# Nanobody variants against N-acetyldiaminobutyrate dehydratase

A phenylalanine on a short helix, beside loops bearing exposed prolines, marks this site on N-acetyldiaminobutyrate dehydratase from Hyphomicrobiales. Every structure and binding effect described here was computed, not measured.

Target sequence: MTSSANVVRVIDTSSDCPEIPIIERNGRGRVVLWPGNGARFRSFQLISLTEGGSTIPLSHASDCVYYVISGTGRIVDLGGDGTSELVEGTMVHIDAGDSYRIETDARIEILGGPCPPDAAFYAGIAALEGAL

Starting nanobody: DVQLVESGGGLVQPGGSLRLSCAASGRTSSLIMMGWFRQAPGKEREFIGAIFLKSGYTYYALSEKGRFTISRDNSKNTLYLQMNSLRPEDTAVYYCAAGKGSLLPYPGYVAYWGQGTLVTVSS

Numbering is sequential along each chain and follows no antibody scheme. Each mutant was compared with the baseline, the best design up to that point. Swaps always refer to the nanobody.

## K100P + L104I

In CDR3, K100 grazed target A61, D118 and A120, while L104 had no stable partner. Predicted affinity rose, and this mutant became the baseline. Neither new side chain gained contacts, but binder I32 reached target H60, and binder S102 formed a backbone-to-backbone hydrogen bond with target S59. Either swap may have helped by adjusting the loop's shape.

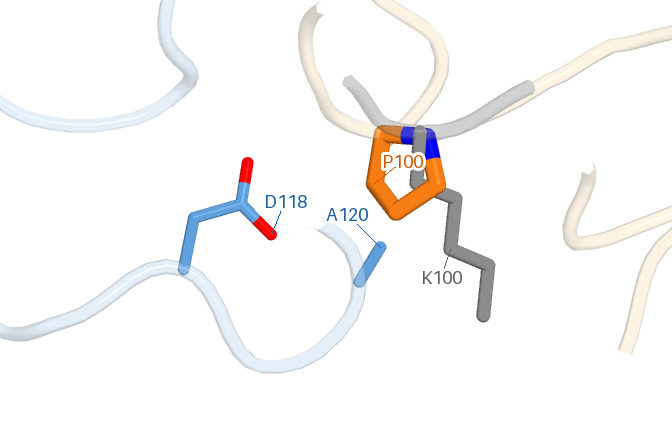
K100P near target D118 and A120, with the old side chain gray, the new one orange and target residues blue. In every panel, a dashed line is a polar contact in that particular model; the description keeps to bonds found in a majority of the models.

## Y57D + L103E + Y106F

CDR2 Y57 lay against target P57 and L78; in CDR3, L103 touched target I22 and F121, and Y106 touched target P21. The combination was predicted to be very harmful, and the baseline stood. No reliable pose emerged. Placing carboxylates against nonpolar surfaces was a plausible cause, though no swap was isolated.

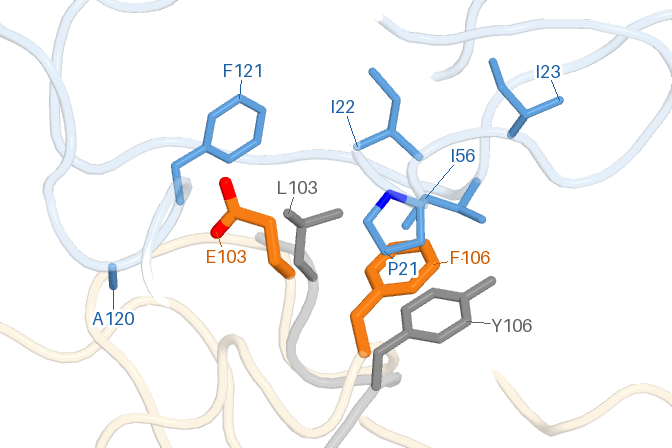
Y106F and L103E laid onto the baseline pose, near target P21, I22 and F121.

## P100K + L103I + G108E

Within CDR3, P100 brushed target A61, D118 and A120, L103 rested on target I22 and F121, and G108 skimmed target A123 and G124. These swaps were expected to enhance affinity and were carried forward, restoring the original lysine at position 100.

E108 now lay against target G124 and A127, K100 grazed only target A61, and I103 had no lasting contact. Binder K54 and S55 lost their hydrogen bonds to target A96 and S99. Added contact around the helix may have outweighed those losses, but the credit could not be divided.

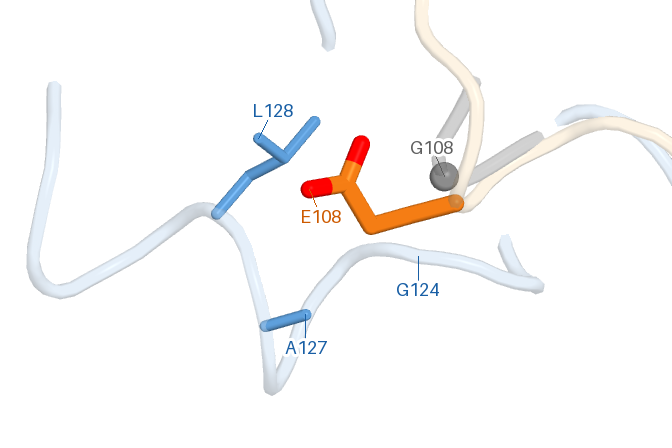
G108E beside target G124, A127 and L128.

## S55W

S55 in CDR2 sat against target G79. With tryptophan there, predicted affinity fell sharply, and the swap was dropped. The complex could not be modelled with confidence. A bulky indole probably did not fit so close to the target's loop.

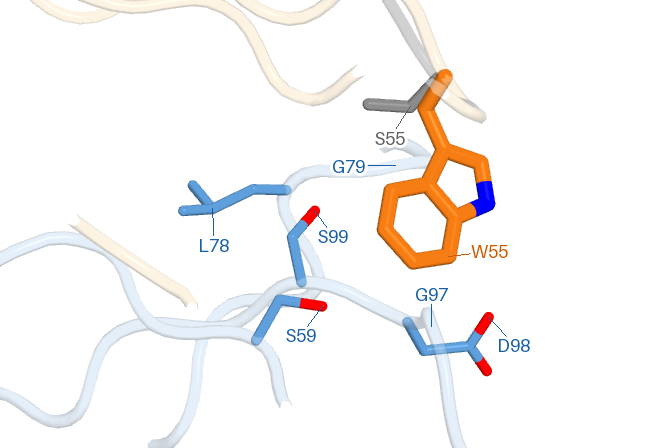
S55W superimposed on the baseline pose, near target L78, G79 and S99.

## I32F + Y57L + Y59L

CDR1 I32 touched target A61. In CDR2, Y57 and Y59 both met target P57, and Y57 also contacted target L78 and hydrogen-bonded to target R101. The mutant was expected to reduce affinity greatly and was set aside. Its placement was uncertain; crowding at position 32 or loss of the tyrosine rings around the proline could have been responsible.

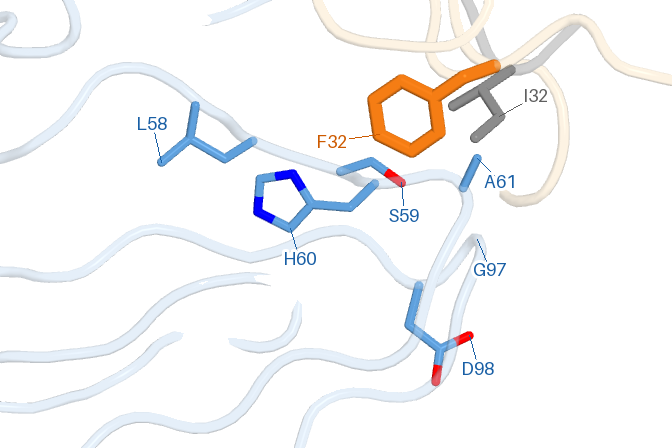
I32F laid onto the baseline pose, beside target S59, H60 and A61.

## F52I + S55H + Y109W

In CDR2, F52 nestled against target P57, L58, S59 and S99, and S55 against target G79. CDR3 Y109 covered target P21, F121, Y122 and G124. Predicted affinity fell steeply, leaving the baseline unchanged. Without a dependable pose, the lost ring at position 52 and the added bulk at 55 and 109 all remained possible causes.

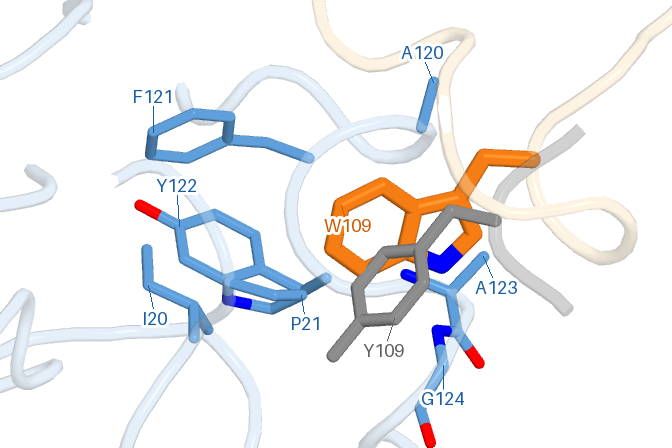
Y109W among target P21, F121, Y122 and G124.

## F52Q + S55H

This pair replaced F52, seated on target P57, L58, S59 and S99, and S55, next to target G79. It was predicted to be strongly harmful and was not kept. No convincing binding arrangement was found. Polar, flexible glutamine probably substituted poorly for a flat ring, and histidine may have crowded the neighboring loop.

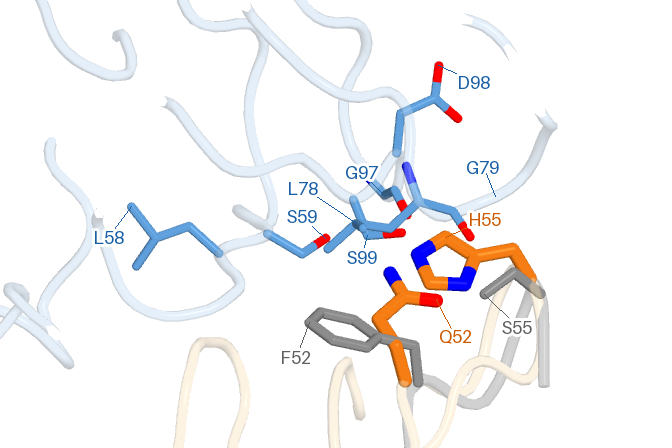
F52Q and S55H overlaid on the baseline pose, near target L58, S59, G79 and S99.

## M33A

M33 in CDR1 had no persistent contact with the target. Predicted affinity rose greatly with alanine, and this mutant became the baseline.

A33 made no stable contact either. Elsewhere, binder S102 gained a hydrogen bond to the backbone of target P57, while binder I104 lost touch with target I22. Removing methionine's bulk may have let CDR3 settle differently, although the contacts alone did not explain so large a gain.

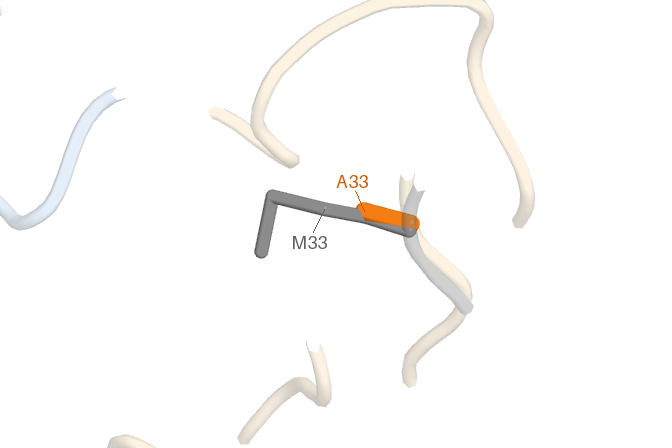
M33A, with no target residue close enough to be drawn.

## I104V + Y106H + Y109D

These CDR3 residues all touched target P21; I104 and Y109 also met target F121, and Y109 reached target G124. A large fall in predicted affinity ruled the mutant out.

V104 and H106 stayed on target P21, with V104 also touching target I56, but positions 104 and 109 both left F121. D109 only hydrogen-bonded to the backbone of target G124. Binder K54 and S55 regained their hydrogen bonds, which apparently could not offset the lost nonpolar contact.

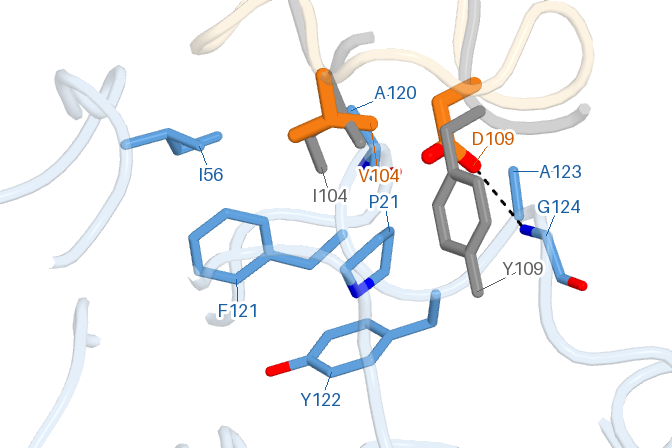
Y109D and I104V near target P21, I56, F121 and G124.

## Y57H + E108D + Y109N

Y57 contacted target P57, L78 and R101, E108 now only brushed target A123 and G124, and Y109 lay across target P21, F121 and G124. Together the swaps were predicted to be very harmful, so the baseline was retained.

H57 kept only target L78, D108 remained peripheral, and N109 shifted to target A120, hydrogen-bonding to its backbone. Losing the broad surfaces of both tyrosines was the likeliest cost, even though the bonds from binder K54 and S55 returned.

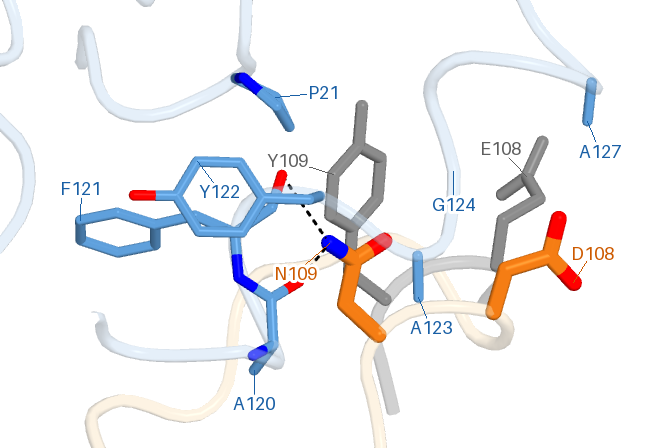
Y109N and E108D beside target P21, A120, F121 and G124.

## S102V

CDR3 S102 touched target L58 and hydrogen-bonded to the backbone of target P57 and S59, while its own backbone also paired with S59. Valine was expected to reduce affinity and was not adopted.

V102 kept the backbone pairing and the L58 contact and reached target F121, but the side-chain hydrogen bonds disappeared. A hydroxyl able to satisfy the target's backbone seemed more valuable here than extra nonpolar surface.

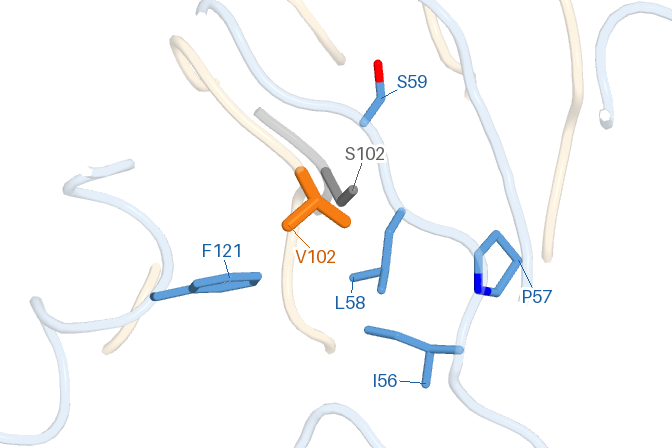
S102V beside target P57, L58, S59 and F121.

## I104A

I104 in CDR3 rested on target P21 and F121. Trimming it to alanine made predicted affinity fall sharply, and isoleucine stayed.

A104 merely grazed target I56. Binder S102 lost its contact with target L58 and its backbone pairing with S59, and binder Y109 slipped from target F121 toward A123. Isoleucine therefore appeared both to cover a hydrophobic patch and to support its neighbors.

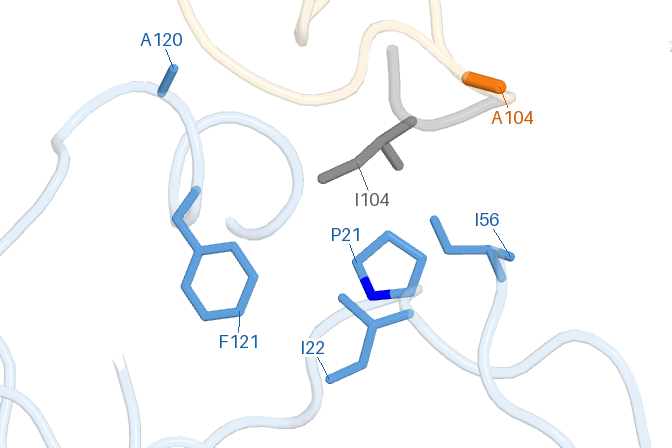
I104A near target P21, I56 and F121.

## Y57F + I104F

Y57 lay on target P57 and L78 and hydrogen-bonded to target R101, while I104 spanned target P21 and F121. The double swap was expected to reduce affinity substantially and was discarded.

F57 preserved the packing but lost the hydrogen bond. F104 kept its partners and added target I22, I56 and A120. The missing hydroxyl, strain from the larger ring at 104, or both may have outweighed this wider contact.

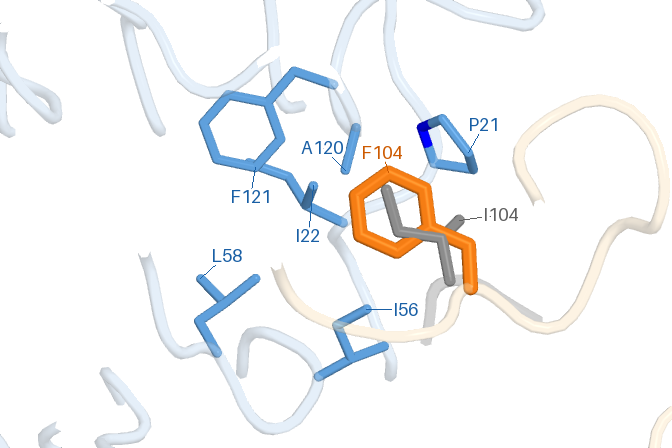
I104F among target P21, I22, I56, A120 and F121.

## F52V + Y106F

CDR2 F52 contacted target P57, L58, S59 and S99, and CDR3 Y106 leaned on target P21. Predicted affinity fell far below that of the baseline, which stayed in place. No trustworthy pose resulted. Valine was probably too short to replace the ring, though a cost from removing the Y106 hydroxyl could not be excluded.

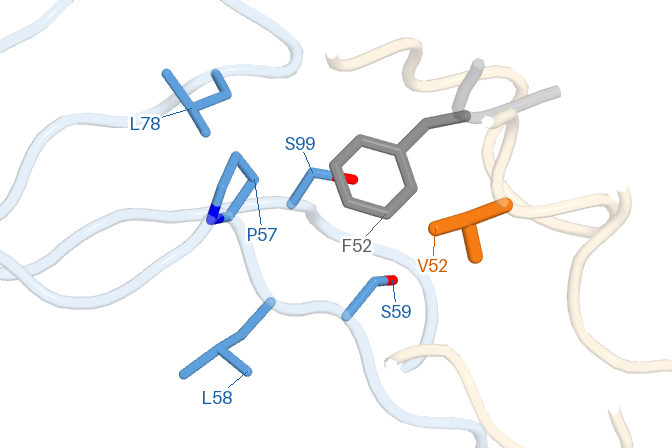
F52V near target P57, L58, S59 and S99.

## Y57A + I104F

Before these swaps, Y57 engaged target P57, L78 and R101, and I104 engaged target P21 and F121. The pair was predicted to be severely harmful and went no further.

A57 retained only target L78, and F104 this time just skimmed target I56. Both positions lost contacts, and the differing placement of F104 between mutants suggested that its ring had no well-fitting seat.

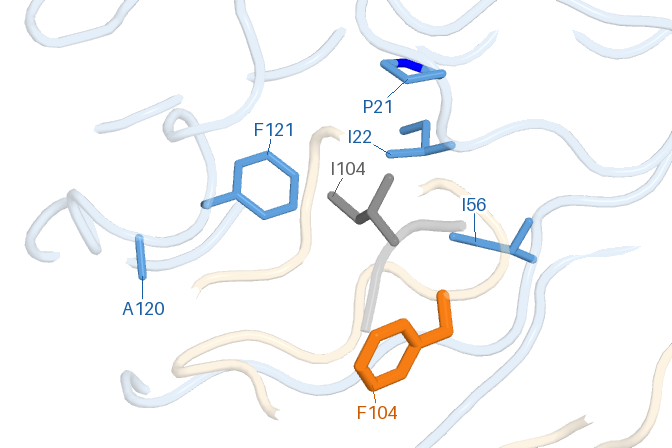
I104F with target P21, I56 and F121.

## F52L

F52, against target P57, L58, S59 and S99, was changed alone. Predicted affinity fell, so phenylalanine remained.

L52 held target P57 and L58 but lost S59 and S99. Binder S102 lost its bond to target P57 and its backbone pairing with S59, though it now packed against S59, and binder I32 left target H60. The bonds from binder K54 and S55 returned. Leucine supplied hydrophobicity, but apparently lacked the shape to keep this loop aligned with the nanobody.

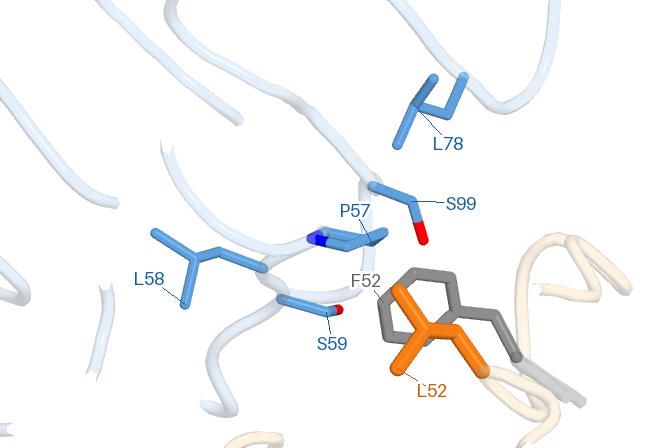
F52L beside target P57, L58, S59 and S99.

## M33A + L103I + L104I + G108E

The best design was the baseline established by M33A. It carried these four swaps relative to the start, with far better predicted binding and a confidently modelled interface.

Final sequence: DVQLVESGGGLVQPGGSLRLSCAASGRTSSLIAMGWFRQAPGKEREFIGAIFLKSGYTYYALSEKGRFTISRDNSKNTLYLQMNSLRPEDTAVYYCAAGKGSIIPYPEYVAYWGQGTLVTVSS

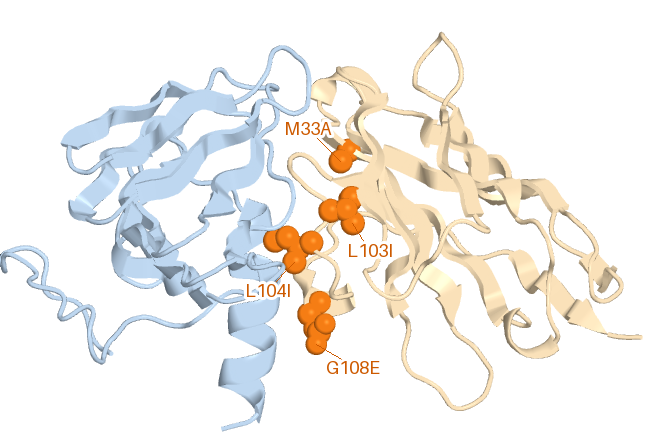
The whole final complex, with the target pale blue, the binder pale orange and side chains that differ from the start as orange spheres.

## What this target wants from a binder

At the target's P57–S59 loop, the predictions favored phenylalanine at binder position 52, a serine at 102 to hydrogen-bond with the backbone, and a tyrosine at 57 to cover target P57 and L78 while reaching R101. At target P21 and F121, they favored isoleucine at 104, flanked by tyrosines at 106 and 109. The case for each tyrosine rested on combined swaps.

Binder I32, Y59, L62 and a salt bridge from K54 to target D98 completed the modelled interface. Away from direct contact, alanine was strongly preferred to methionine at position 33.

The predictions disfavored bulk at 55, shrinking 52 or 104, and trading aromatic packing for short polar side chains. Extra contacts were no guarantee: hydrogen bonds from binder K54 and S55 repeatedly reappeared in mutants with lower predicted affinity.